A phenylalanine on a helix of corrinoid adenosyltransferase lies against leucine, arginine and isoleucine side chains from a 70-residue minibinder. This enzyme is the target, and the minibinder is the starting design. All structures and binding effects described here are inferred by computation, not observed in experiments.

Target sequence: MKIYTKRGDSGDTSLFGGERISKSAERIKAYGNVDELNSFVGLAASYDLSEQGTELLSTVQEMLFKLGADLATPPSSKTRIDRISEQDITFLEDAIDELEENLEPLKNFILPGGSQPGATLHVARTVCRRAERATVACQETDEISDNCVKFLNRLSDFLFVIARYENKHAGVREESWQPERNDQ

Starting binder sequence: SFFADFIRAMLGNGRTKEELKEALKEAKRRAEEAREKAKQTKNRLEKSRLKIQISVLELIIAMLEDAIDN

Structure prediction before any mutation:
Amino acid sequence: MKIYTKRGDSGDTSLFGGERISKSAERIKAYGNVDELNSFVGLAASYDLSEQGTELLSTVQEMLFKLGADLATPPSSKTRIDRISEQDITFLEDAIDELEENLEPLKNFILPGGSQPGATLHVARTVCRRAERATVACQETDEISDNCVKFLNRLSDFLFVIARYENKHAGVREESWQPERNDQ
Amino acid sequence: SFFADFIRAMLGNGRTKEELKEALKEAKRRAEEAREKAKQTKNRLEKSRLKIQISVLELIIAMLEDAIDN
Repeated sequence: MKIYTKRGDSGDTSLFGGERISKSAERIKAYGNVDELNSFVGLAASYDLSEQGTELLSTVQEMLFKLGADLATPPSSKTRIDRISEQDITFLEDAIDELEENLEPLKNFILPGGSQPGATLHVARTVCRRAERATVACQETDEISDNCVKFLNRLSDFLFVIARYENKHAGVREESWQPERNDQ
Repeated sequence: SFFADFIRAMLGNGRTKEELKEALKEAKRRAEEAREKAKQTKNRLEKSRLKIQISVLELIIAMLEDAIDN
């Protein structure tokens, strides 16, 4: 079975039933950033994670597929799809809250890093912020739901929290930045 | 996972109609399993996770049905 189909070579794409949707530069950039984000989440998930982390990242990858479909399908399209909703955003918020039950409140800034999955999740966080910027830019020229931007914004918060959670699971101390202590 | 395999297959190549029918059958089986699990779970976050999974499986089912018919 061939991995390539040549269907995208002309700058058009199909989502359903052969409907051709012209690729705008902004939609292509937004979709590509979401695809890259999903790849880094998948890379993080390839490591040895907590049980909860494994399940949450699997769900995030499914949600990122849904986001990709949403970005690729203008709201004016006759093709009806499930779109990113308030429920998706609330899921991330509830997941953040549950993960934070197991974390100490932050008193200082932390340096991104730690275990391999933790460090990878911090990379995913920065890619998520770039995907959000690309989606906002796309909204300037194309119909994109505010929920897509809100979802990516909350997802970056989630990625920060789960990186901390997985570092704790791995027994890796996160490096903190602390003000100079000259008065000691 | 089935989801990761589906994404690669649908986005990256042409599949035979028989392969699409087998994927459709599996997606439907997984959606029903997730629906039953959602009825049984008491944990709010886990129930929400299952509802999201069902939503994405329904999207995949719709895409597979469309690909089989065209």

That phenylalanine is target F91. The binder's third helix runs past it toward target F65 and F16, and its first helix also meets F65. Substitutions are always in the binder, and each mutant is compared with the reference, the best design so far.

## Mutant 1: R44M and L45A

Owing to R44M and L45A, the complex is predicted to weaken greatly. In the reference, these third-helix residues sit side by side: R44 forms a salt bridge with target D94, and L45 rests against target F91, D94, A95 and E98. The mutant cannot be placed reliably on the target. Losing either the charge or the nonpolar bulk could be responsible.

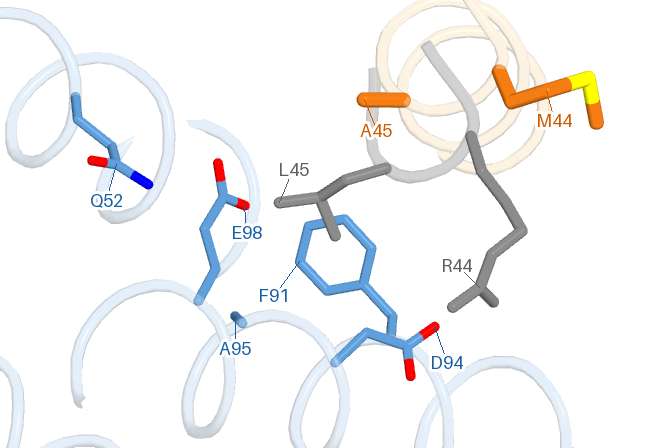
R44M and L45A near target F91, D94 and E98, with old side chains gray, new ones orange and target residues blue. Dashes in these pictures mark polar contacts in a single prediction; the description keeps to bonds found in a majority of the models.

## Mutant 2: S48R

The S48R variant is predicted to bind far worse. The small serine on the third helix only grazes target F91, and with arginine no dependable binding arrangement emerges. There may be too little room for a long, charged side chain.

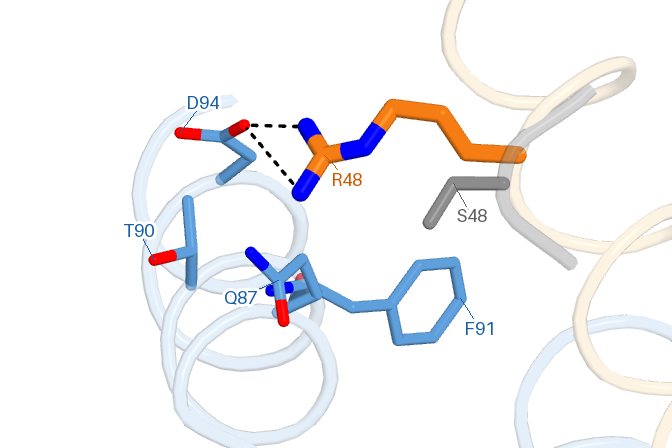
S48R beside target Q87, T90, F91 and D94.

## Mutant 3: S55P and M63F

In the model, the S55P and M63F variant performs worse than the reference. Proline loses the serine's hydrogen bond to target D82 and may distort the third helix. Phenylalanine keeps the methionine's contact with target F65 but trades F16 for A69 and I81. The binder shifts, gaining contacts through its F2 and F6 while losing some through F3 and I52. Neither substitution can be blamed alone.

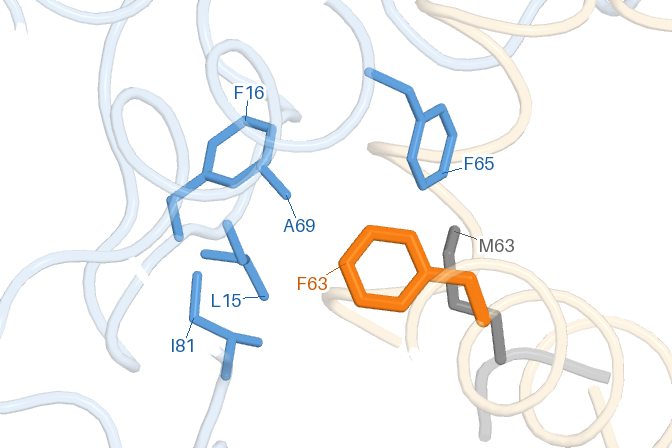
M63F among target F16, F65, A69 and I81.

## Mutant 4: D66V

For predicted binding, D66V is inconsequential. The aspartate, near the end of the third helix, just brushes target G17, and valine finds no lasting partner. Apparently there is little to lose, and the reference stands.

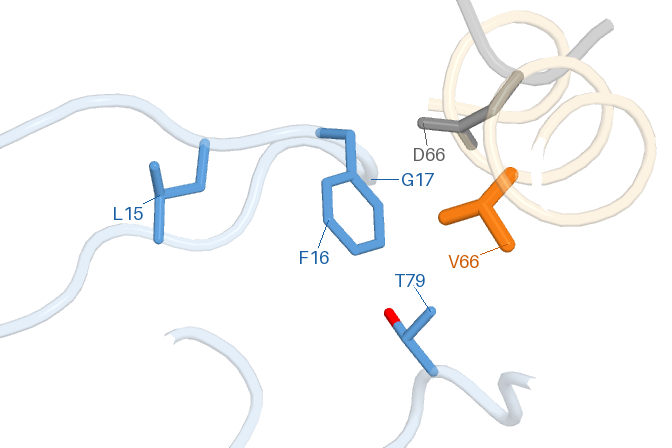
D66V near target L15, F16, G17 and T79.

## Mutant 5: S48T

With S48T, the modelled complex weakens. Threonine presses against target Q87 and F91, whereas serine scarcely reaches F91. More contact need not mean a better fit: as with arginine, the added bulk may crowd the helices.

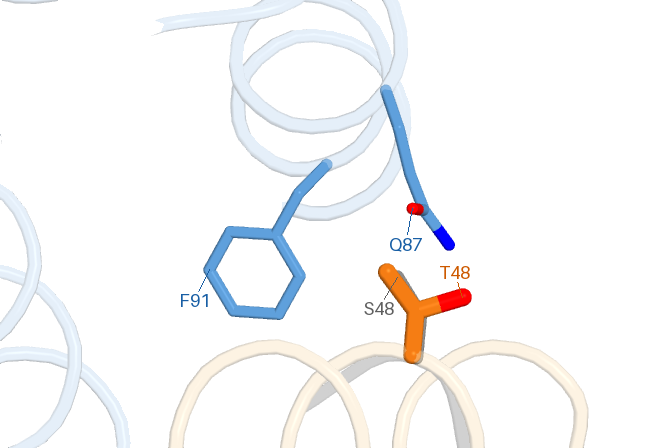
S48T beside target Q87 and F91.

## Mutant 6: L45H

The L45H variant is expected to bind worse. Leucine's packing across target F91, D94, A95 and E98 shrinks to glancing contact with D94 and E98. A flat, more polar ring probably covers this patch less well than a branched hydrocarbon.

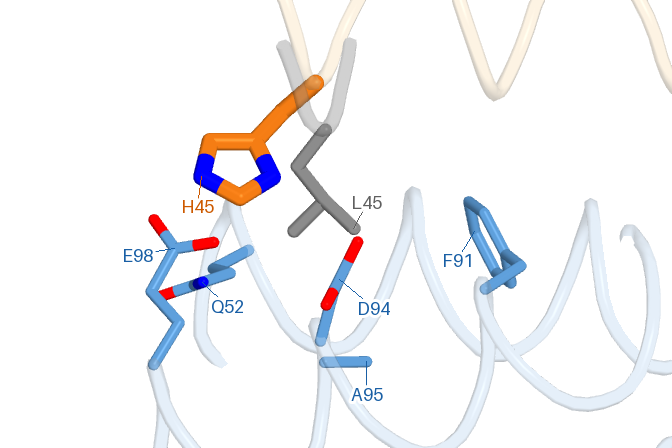
L45H facing target F91, D94, A95 and E98.

## Mutant 7: D66A

The D66A variant is computed to perform on par with the reference. Alanine settles against target F16, replacing the faint contact with G17. Binder N13 also gains target T5, and binder L59 gains F16. These additions bring no clear benefit, so the substitution is not kept.

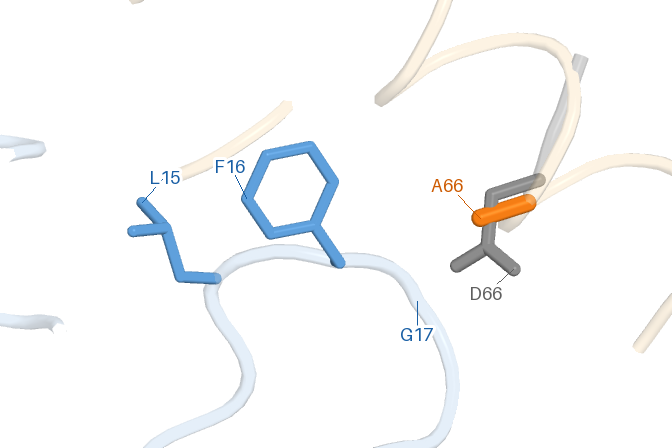
D66A near target L15, F16 and G17.

## Mutant 8: L45E and E46D

Together, L45E and E46D are very harmful to predicted binding. Glutamate replaces the well-packed leucine with a negative charge beside target D94 and E98, while aspartate retains the like charge that binder E46 holds near target E55. Repulsion is plausible, but the mutant has no trustworthy placement, and the two effects cannot be separated.

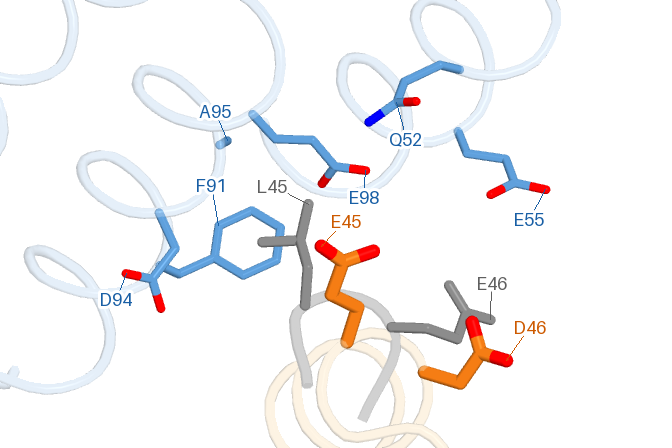
L45E and E46D with target E55, F91, D94 and E98.

## Mutant 9: E46D and I52F

Owing to E46D and I52F, the predicted complex weakens sharply. Binder I52, on the third helix, nestles among target T59, M63 and F91, where an aromatic ring may not fit. The mutant's position is too uncertain to confirm this, and shortening the acidic side chain near target E55 could also contribute.

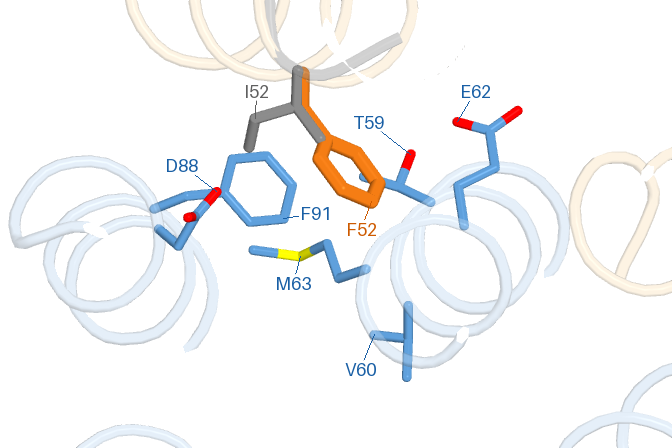
I52F laid onto the reference's pose, among target T59, M63 and F91.

## Mutant 10: F6L

The F6L variant is predicted to bind about as well as the reference. This first-helix phenylalanine only skims target F65, and leucine makes no consistent contact. The ring seems to contribute little, and the reference is unchanged.

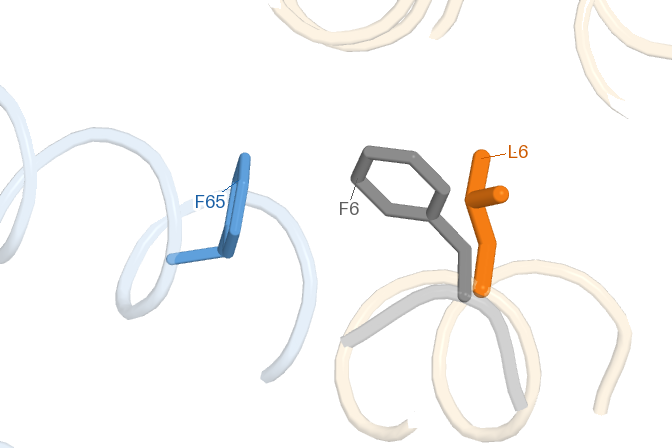
F6L near target F65.

## Mutant 11: D66S

In the model, the D66S variant roughly matches the reference and is not adopted. Serine lies against target F16, where aspartate lightly touches G17. Since valine and alanine fare similarly, this position appears tolerant of both polar and nonpolar side chains.

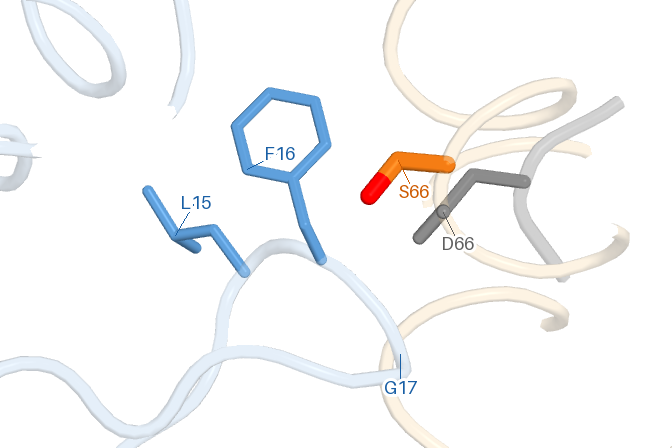
D66S near target L15, F16 and G17.

## Mutant 12: A62V and M63I

For predicted binding, A62V with M63I is beneficial. Late in the third helix, position 62 exchanges a light touch on target F16 for equally light ones on the target loop at T79, R80 and I81. Isoleucine at 63 keeps target F65 but loses F16. These contacts do not explain the gain or show which substitution supplies it. Both are carried forward in the new reference.

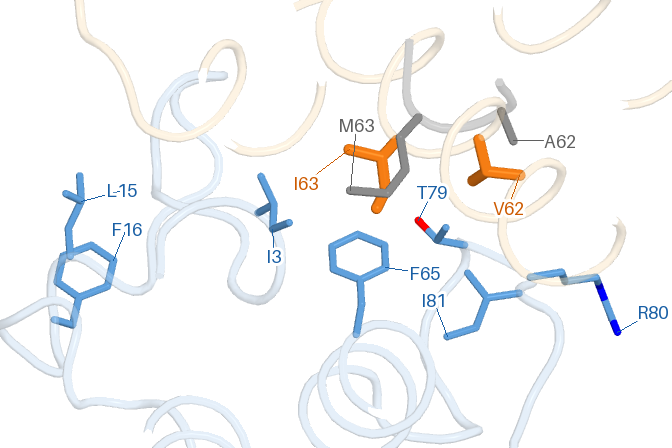
A62V and M63I among target F16, F65, T79, R80 and I81.

## Mutant 13: L45A

With L45A, the computed complex weakens greatly. Leucine covers target F91, D94 and E98, whereas alanine maintains no contact. The binder shifts, parting its R49 from target T59 and its V56 from target K66, while its E46 leaves target E55. Tested alone, this substitution suggests that leucine anchors this end of the helix.

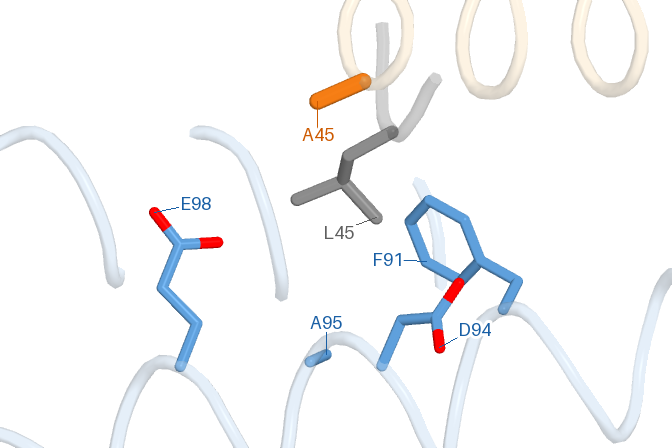
L45A facing target F91, D94, A95 and E98.

## Mutant 14: S55Y

The S55Y variant is expected to bind far worse. In the reference, serine hydrogen-bonds to target K66 and D82; with tyrosine, no convincing complex forms in the model. Tyrosine also has a hydroxyl, but its large ring probably holds that group too far out. Like proline, it seems unable to reproduce serine's short polar link.

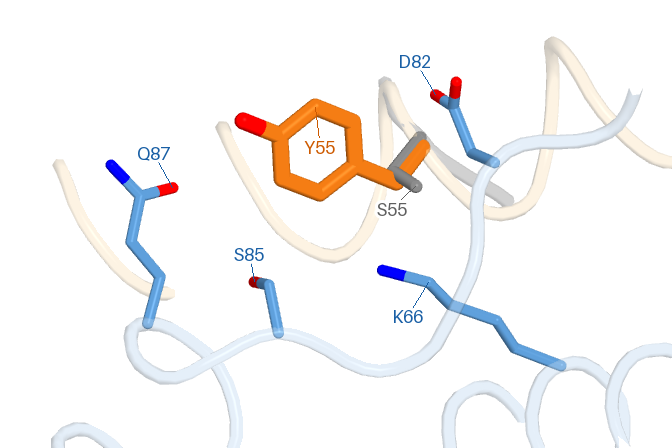
S55Y laid onto the reference's pose, near target K66, D82, S85 and Q87.

## Mutant 15: S48G

The S48G variant is predicted to outperform the reference. Serine brushes target Q87 and F91, and glycine brushes only F91. Elsewhere, binder R44 now lies against target D94, and binder N70 reaches target G18. Glycine usually destabilizes helices, but here removing the side chain may allow a closer fit, consistent with the losses for threonine and arginine. This mutant becomes the reference.

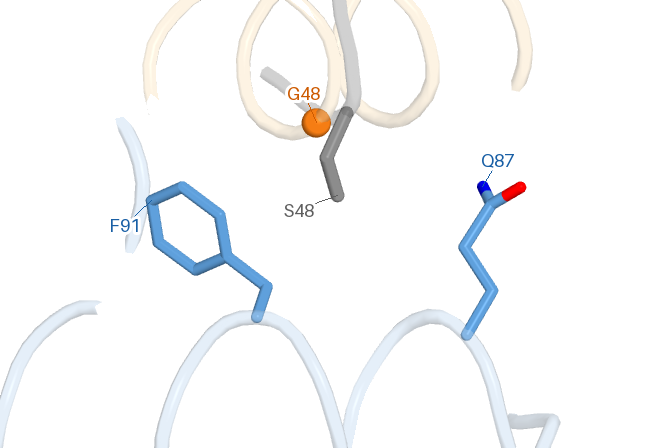
S48G beside target Q87 and F91.

## Mutant 16: R44K

R44K makes little difference to computed binding. Lysine preserves both the packing and the salt bridge with target D94, although binder N70 loses target G18. Either positive side chain appears to serve, and the reference keeps arginine.

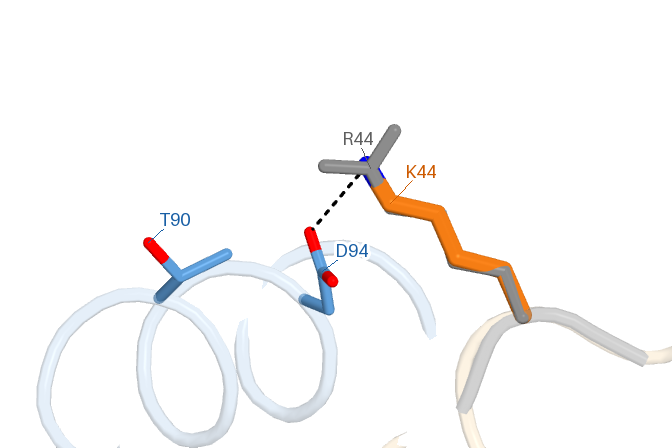
R44K beside target T90 and D94.

## Mutant 17: L11F

After L11F, the modelled complex holds about as well as before. The first-helix leucine grazes target I3, while phenylalanine rests on target M1. Chain ends are often mobile, which may make this contact worth little. The substitution is not kept.

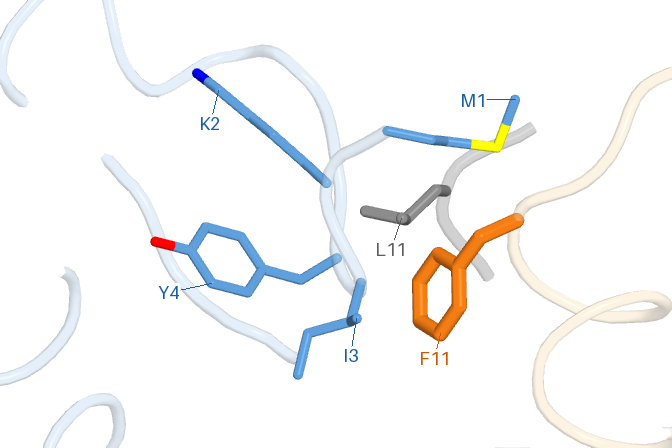
L11F near target M1, K2, I3 and Y4.

## Mutant 18: L45Q

The L45Q variant is predicted to bind worse. Glutamine retains contact with target D94 but gives up F91, A95 and E98. It is close to leucine in size, so, taken with histidine and alanine, it suggests that this position needs nonpolar character as well as bulk.

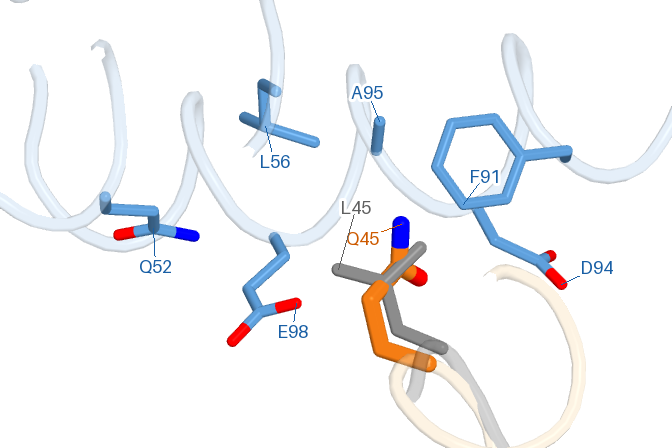
L45Q facing target F91, D94, A95 and E98.

## The resulting design

The best design is mutant 15, which carries S48G, A62V and M63I and is predicted to bind far better than the start.

Final binder sequence: SFFADFIRAMLGNGRTKEELKEALKEAKRRAEEAREKAKQTKNRLEKGRLKIQISVLELIIVILEDAIDN

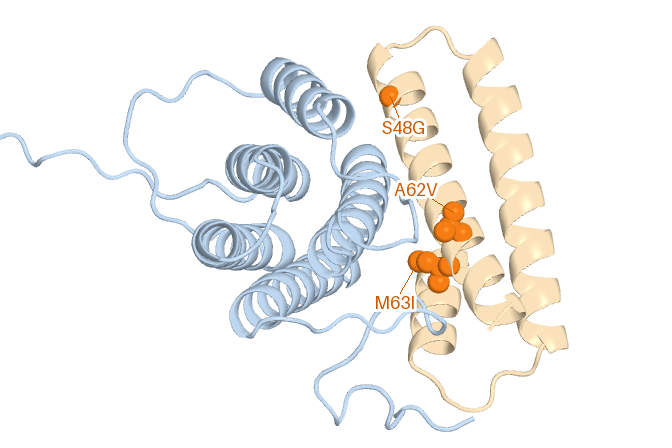
The final complex, with the target pale blue, the binder pale orange and side chains that differ from the start as orange spheres.

## What the target wants

The predictions favor a helix that fits closely against target F91, with leucine at binder position 45 and glycine at 48. They also favor a small hydrogen-bonding serine at 55, facing target K66 and D82, and the pairing of valine at 62 with isoleucine at 63, near target F16 and F65. Binder I52 fills the nonpolar space beside target M63, and either arginine or lysine at 44 complements target D94. Binder F3, I7 and L59 also cover target F65, though no mutant tests them.

The substitutions tried at binder positions 6, 11 and 66 matter little. The predictions argue against a short or polar side chain at 45, added bulk at 48 and a large ring at 55. Proline at 55 and phenylalanine at 52 or 63 are also suspect, though each appears only alongside another substitution.